# Substitutions in a nanobody against a Cdc6 C-terminal domain-containing protein

The target was a Cdc6 C-terminal domain-containing protein from Halobacteria.

Target sequence: MQDELESLPTQSQLTLFSLLQLEAEGKTPCKRSDIYERYQLVANLIDTDIVSNRTIHDRISQLRLKGFIKHDERNDGIHGGSYYLYSLDIRQEIVENALQQSNARVSDLFEA

Starting nanobody, numbered sequentially along the chain: QVQLQESGGGLVQAGGSLRLSCATSTHNLSSYSMAWFRQAPGKEREFVAVLLAGYRVADYANSVKNRFTISRDNAKNTVYLQMNSLKPEDTAVYYCAAKANNPNPDSPEVYDNWGQGTQVTVSS

The predicted pose of the binder on its target:
Amino acid sequence: MQDELESLPTQSQLTLFSLLQLEAEGKTPCKRSDIYERYQLVANLIDTDIVSNRTIHDRISQLRLKGFIKHDERNDGIHGGSYYLYSLDIRQEIVENALQQSNARVSDLFEA
Amino acid sequence: QVQLQESGGGLVQAGGSLRLSCATSTHNLSSYSMAWFRQAPGKEREFVAVLLAGYRVADYANSVKNRFTISRDNAKNTVYLQMNSLKPEDTAVYYCAAKANNPNPDSPEVYDNWGQGTQVTVSS
Repeated sequence: MQDELESLPTQSQLTLFSLLQLEAEGKTPCKRSDIYERYQLVANLIDTDIVSNRTIHDRISQLRLKGFIKHDERNDGIHGGSYYLYSLDIRQEIVENALQQSNARVSDLFEA
Repeated sequence: QVQLQESGGGLVQAGGSLRLSCATSTHNLSSYSMAWFRQAPGKEREFVAVLLAGYRVADYANSVKNRFTISRDNAKNTVYLQMNSLKPEDTAVYYCAAKANNPNPDSPEVYDNWGQGTQVTVSS
């Protein structure tokens, strides 16, 4: 599990980091749009390309299939519609440790 | 128990900038979640910005995004709030707060350590 996290493509690791930080802040379960908003701050901090919202959606779907994140469907009636809320599906500490030991750009998102 | 002391407040015209400092007594600043809150007269203390313990990515209240920047300088054991494009509605006493872990960082109730505050007044 930790080795699989460390081998994810960088943009997938940034997506996972974004959800990790939202969860550490007590802001999960959260919408995909919340993850994308955080992702933009994360990508800017380490001066990497910001991929499209569609690409981040695809990364989230792959992370879910791998068992790293989970979603719950919400329906807030006809005015709210249906949407998914996301949270980590593995322990926060496992994600933190794996991302800290990944490539230098991702590890740079953490304090030493 | 970490001690916090804010400075850098003052009177500034709308559109201006100020930098607030929060000197801390810790030598391990990165192990603390560090936040700024503000309180205008007659209002509750409101979240402004946070850097979680161990993280370099900040989070901000929507009202200050793209105008305010929180940072920490571990060598100087100091947290900063750079405030640009100030508006009269930013007028408040600004407080620095610290917590040794990361729960619910937007809520003032979770922080155990507070500074005494520094007044920021933005005139039109």

Every gain, loss and lack of change described here, like every structure, was computed rather than measured.

## G54->D

The first substitution, G54->D in CDR2, was predicted to be strongly deleterious. The glycine had made a backbone-to-backbone hydrogen bond with target E111, and the variant could not be placed on the target with confidence. Aspartate probably crowded this close approach, and it would also have brought a negative charge beside a glutamate.

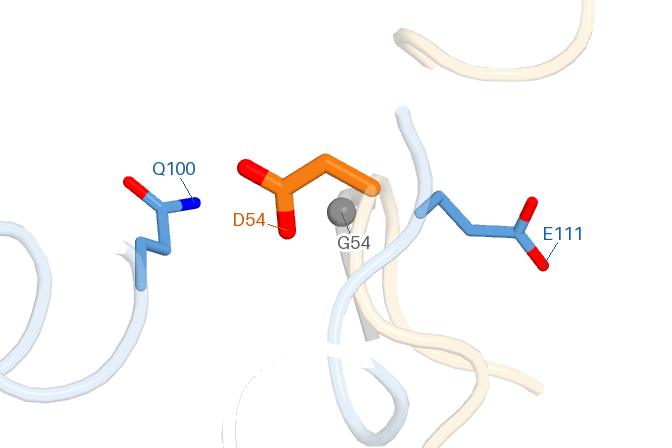
G54->D laid onto the earlier design's pose near target Q100 and E111, with the old residue gray, the new side chain orange and the target's residues blue. Each close-up shows one of several predicted models, with close polar atoms joined by dashes; the discussion ignores those that don't recur across predictions.

## L52->Q

L52->Q, also in CDR2, was predicted to destabilize the complex. Leucine had rested against target A24 and E25. Glutamine kept both contacts and added a hydrogen bond to the A24 backbone, but binder D106 lost its salt bridge to target K27. The new bond may not have repaid that loss and the cost of taking an amide out of water.

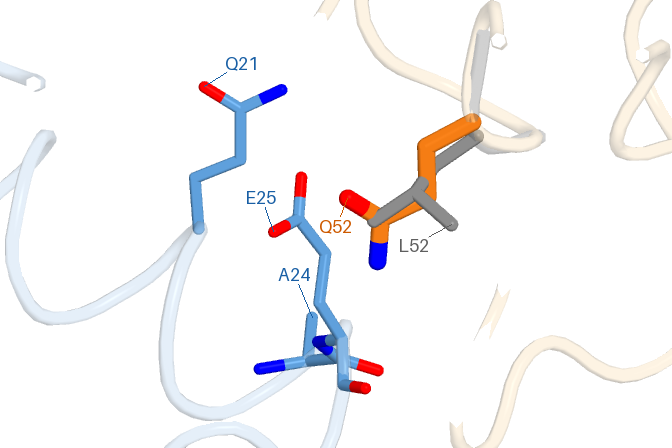
L52->Q beside target Q21, A24 and E25.

## Y55->P and P105->I

Pairing Y55->P in CDR2 with P105->I in CDR3 was predicted to be highly deleterious. The tyrosine had lain against target F17, L20, Q21, A24 and F110 and hydrogen-bonded to E96, while binder P105 had touched target E25. No reliable pose emerged. Losing so well-connected a ring was the likelier cause, though the two substitutions were not separated.

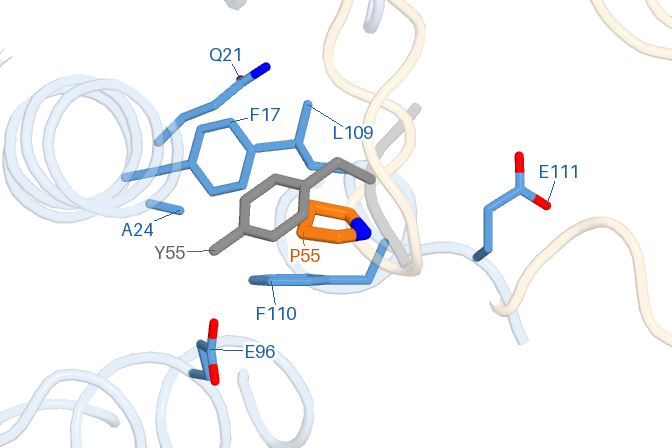
Y55->P laid onto the earlier pose, with target residues including F17, E96 and F110.

## Y55->D and R56->L

Together, Y55->D and R56->L were predicted to destabilize the complex severely. Binder R56, in CDR2, had run along target residues D108 to E111, with a salt bridge to D108 and hydrogen bonds to the backbones of D108 and L109. The variant had no dependable placement. Removing a ring and a positive charge while adding a carboxylate plausibly suited neither the hydrophobic patch nor its acidic border.

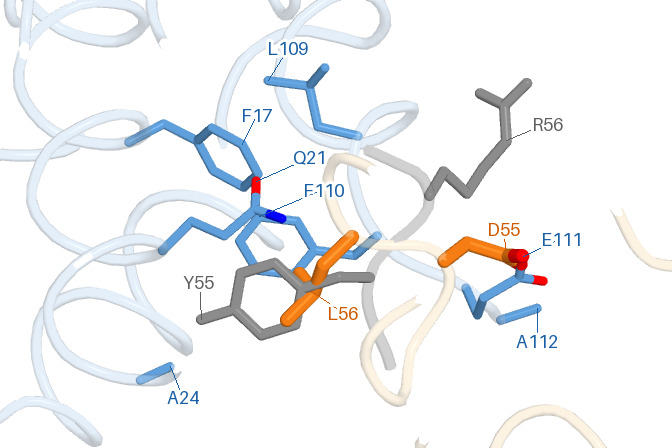
Y55->D and R56->L laid onto the earlier pose near target F17, L109, F110 and E111.

## Y55->H

On its own, Y55->H was predicted to be strongly deleterious, and again the binding geometry was uncertain. Histidine is aromatic, but smaller and more polar than tyrosine. It probably could not both cover target F17, L20 and F110 and reach E96. The starting nanobody remained the working design.

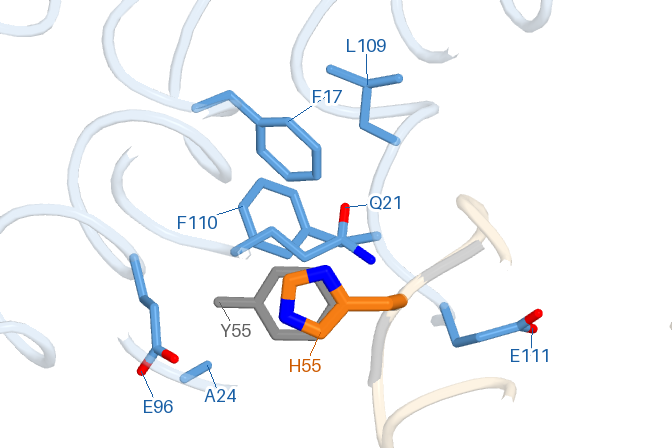
Y55->H laid onto the earlier pose among target F17, Q21, E96 and F110.

## N102->R and P103->K

The CDR3 pair N102->R and P103->K was predicted to be beneficial. Asparagine had only grazed target A24 and E25, whereas arginine packed against A24 and formed a salt bridge with E96. Binder position 103 went from no consistent contact to brushing target A24 and E25. The contacts pointed to arginine, although either added positive charge could have suited this acidic area. Both substitutions entered the working design.

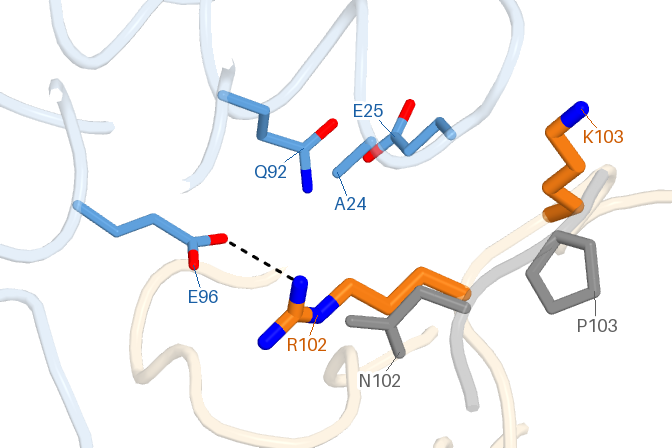
N102->R and P103->K with target A24, E25, Q92 and E96.

## S30->G

In CDR1, S30->G was predicted to be neutral. Serine had leaned on target E111, and glycine scarcely reached it, which suggested that this small contact contributed little. The working design kept serine.

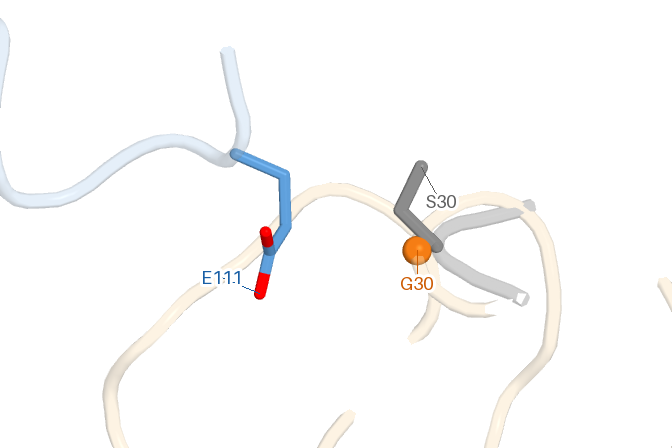
S30->G next to target E111.

## L52->I and R56->Y

A large destabilization was predicted for L52->I combined with R56->Y. In the working design, leucine had contacted target Q21 and E25, and arginine had followed the target's D108 to E111 stretch. The variant yielded no trustworthy pose. A bulky, neutral ring may have been a poor match for that acidic stretch, but this variant alone could not assign the blame.

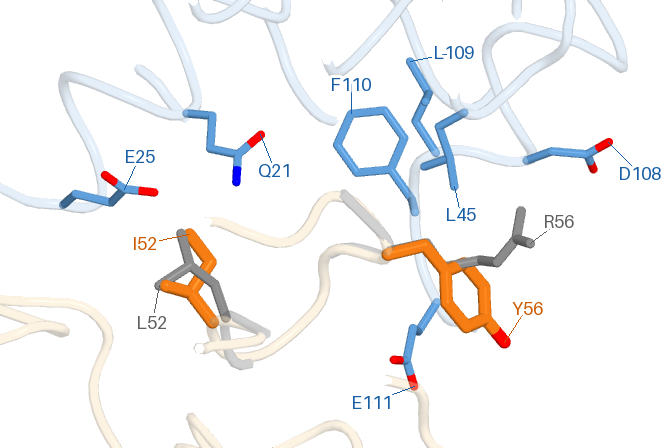
L52->I and R56->Y with target Q21, E25, L45 and D108 to E111.

## D59->W

D59->W in CDR2 was predicted to stabilize the complex. Aspartate had formed salt bridges with target K27 and R38, but it had also sat close to the like charge of E25. Tryptophan gave up those bridges and lay against target E37, R38 and L41, while binder L52 and V57 lost their packing against target Q21. Broader contact and relief from repulsion apparently outweighed the losses, and W59 was carried forward.

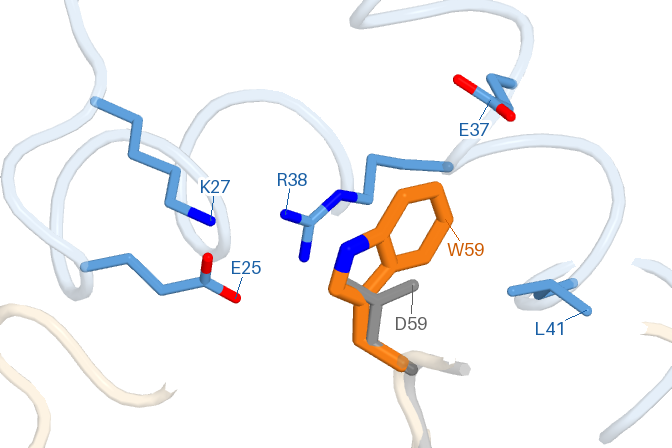
D59->W among target E25, K27, E37, R38 and L41.

## R56->H

R56->H was predicted to be highly deleterious. Histidine retained the backbone hydrogen bond with target L109 and the packing from L109 to E111, but every interaction with D108 disappeared. Binder Y55, V57 and W59 also shed some contacts, although packing against target Q21 returned. A short, mostly uncharged ring seemed unable to replace arginine's reach and charge.

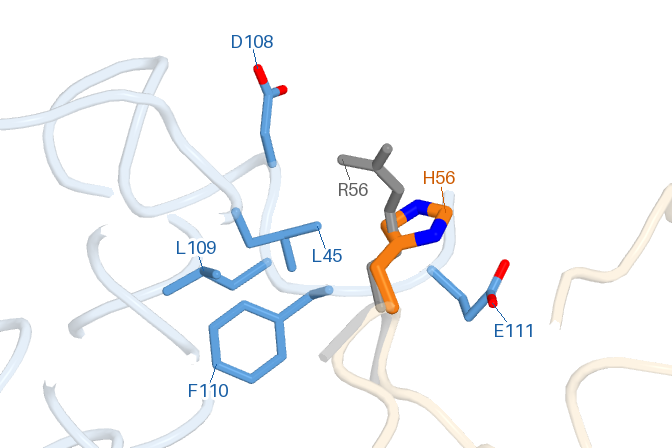
R56->H beside target L45 and D108 to E111.

## W59->D and R102->N

Restoring two starting residues, W59->D and R102->N, was predicted to destabilize the complex greatly. Aspartate recovered its bridges to target K27 and R38, along with its closeness to E25. Asparagine lost the bridge to target E96, and binder D106 lost its own to target K27. Binder K103 was still present, so it evidently could not sustain the gains alone.

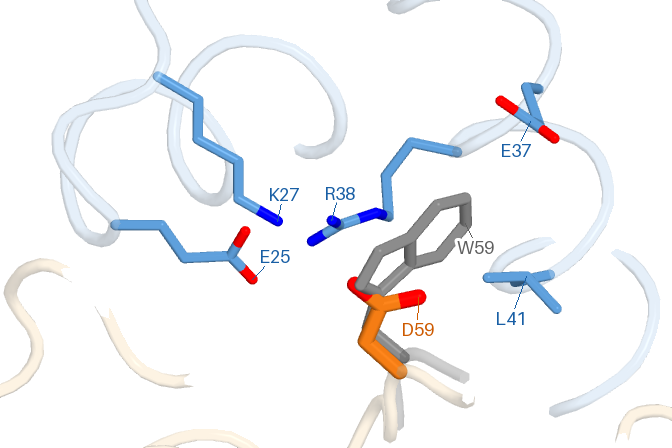
W59->D with target E25, K27, E37, R38 and L41.

## R102->Q

The single substitution R102->Q was predicted to be strongly deleterious. Glutamine still touched target A24 but could not form the salt bridge with E96. CDR2 loosened too: among other losses, binder R56 no longer bridged to target D108, and binder V57 no longer hydrogen-bonded to target Q21. This variant isolated position 102 and supported the inference that arginine's charge and length mattered there.

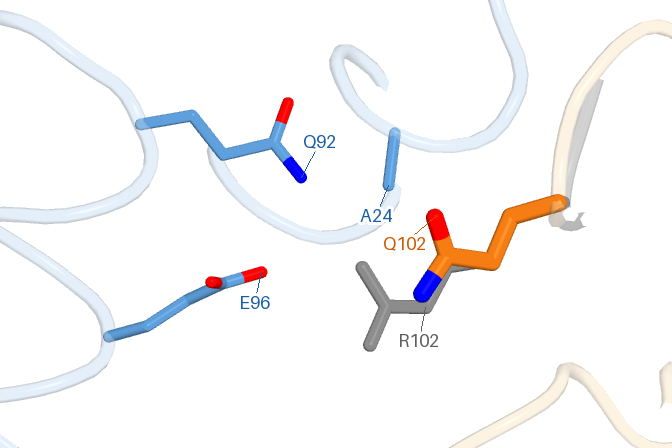
R102->Q near target A24, Q92 and E96.

## A58->N

For A58->N in CDR2, the prediction was a large destabilization. Alanine had only skimmed target Q21 and L41, and asparagine only skimmed L41 and L45, so direct contacts did not explain the result. Binder Y55 lost packing against target L20 and A24, and binder R56 against target D108, hinting that the larger side chain had disturbed the loop.

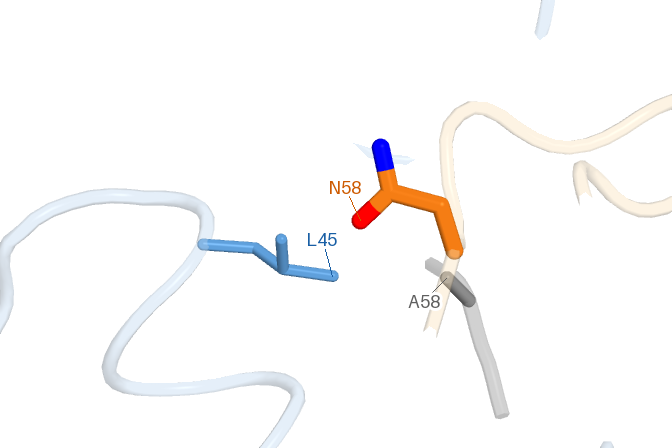
A58->N next to target L45.

## L52->H and Y55->L

L52->H with Y55->L was predicted to be severely deleterious. Binder L52 had touched target E25, and binder Y55 had covered the patch around target F17 and F110. The variant could not be positioned reliably. Leucine at 55 offered hydrophobicity without a flat ring or a hydroxyl for target E96, although the histidine may also have contributed.

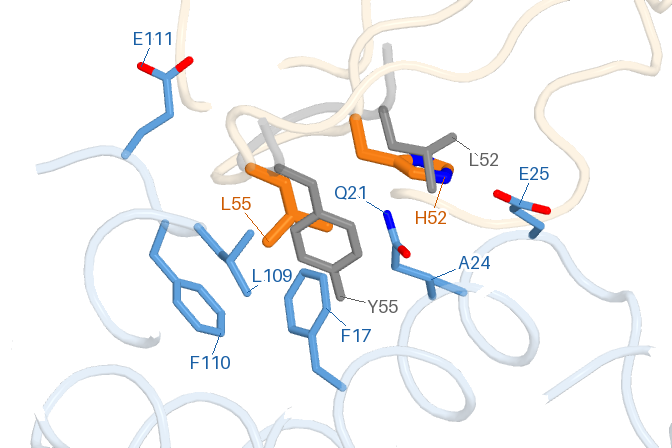
L52->H and Y55->L with target residues including F17, Q21, E25 and F110.

## R56->K

R56->K was predicted to be deleterious, though less so than histidine at this position. Lysine preserved the salt bridge with target D108 and the backbone bond with L109. It lost the packing against D108 and the hydrogen bond to that residue's backbone. Charge therefore seemed to supply only part of what was needed, with arginine's broad guanidinium group likely supplying the rest.

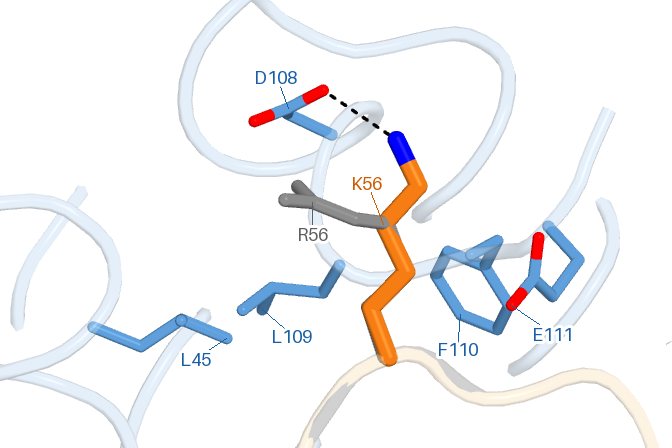
R56->K alongside target L45 and D108 to E111.

## Y55->V and R102->I

The variant carrying Y55->V and R102->I was predicted to destabilize the complex sharply, and it gave no credible pose. Both original residues had touched target A24 and engaged E96, one through a hydrogen bond and the other through a salt bridge. Two branched hydrocarbon side chains presumably left that glutamate without partners. The working design stayed as it was.

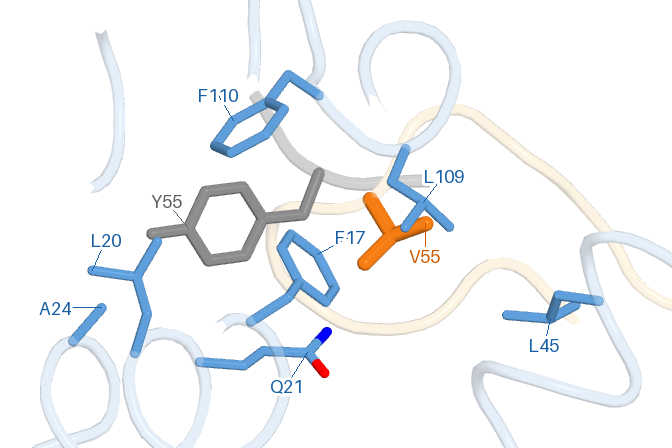
Y55->V among target F17, L20, Q21, A24 and F110.

## L52->I

By itself, L52->I was predicted to be beneficial. Leucine had contacted only target E25, while isoleucine reached Q21 as well. Binder W59 exchanged its contacts with target E37 and L41 for packing against E25 and K27 and a hydrogen bond to E25, and binder V57 lost contact with target L45. Branching nearer the backbone may have let the neighboring side chains fit the target helix better.

The substitution was kept. Its outcome also suggested that R56->Y had driven the earlier paired loss, although that variant had lacked W59.

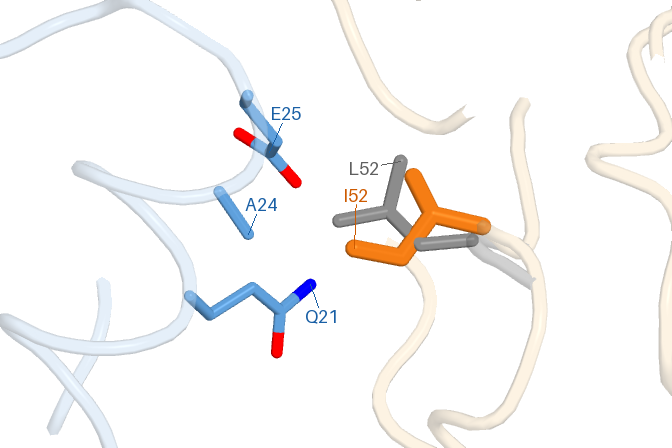
L52->I beside target Q21, A24 and E25.

## L52->I, D59->W, N102->R and P103->K together

The best design overall carried these four substitutions, which together were predicted to stabilize the complex greatly relative to the start. Its interface was modelled with confidence.

Final sequence: QVQLQESGGGLVQAGGSLRLSCATSTHNLSSYSMAWFRQAPGKEREFVAVLIAGYRVAWYANSVKNRFTISRDNAKNTVYLQMNSLKPEDTAVYYCAAKANRKNPDSPEVYDNWGQGTQVTVSS

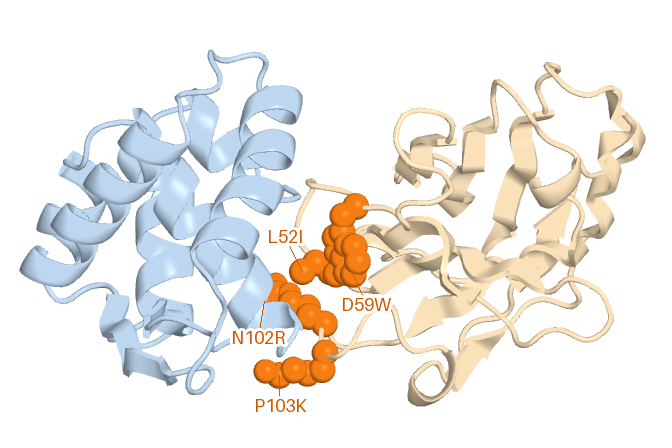
The whole final complex, with the target pale blue, the binder pale orange and the side chains that differ from the start as orange spheres.

So what did this target want from a binder? The predictions favored an interface carried by CDR2. Glycine at binder position 54 approached the backbone of target E111, tyrosine at 55 covered the hydrophobic patch and reached target E96, and arginine at 56 held target D108 and L109. Around that core, they favored a branched hydrophobic isoleucine at 52, a small alanine at 58 and a broad tryptophan at 59. In CDR3, they favored arginine at 102 as another partner for target E96, while the contribution of binder K103 was never isolated.

The predictions argued against any of the tested replacements for binder Y55, R56 or R102, even conservative ones. They also disfavored aspartate at 54 or 59, close to the target's glutamates, and amide side chains at 52 or 58. An extra hydrogen bond or salt bridge was not enough by itself, and it appeared to help only when the surrounding charge and packing suited it.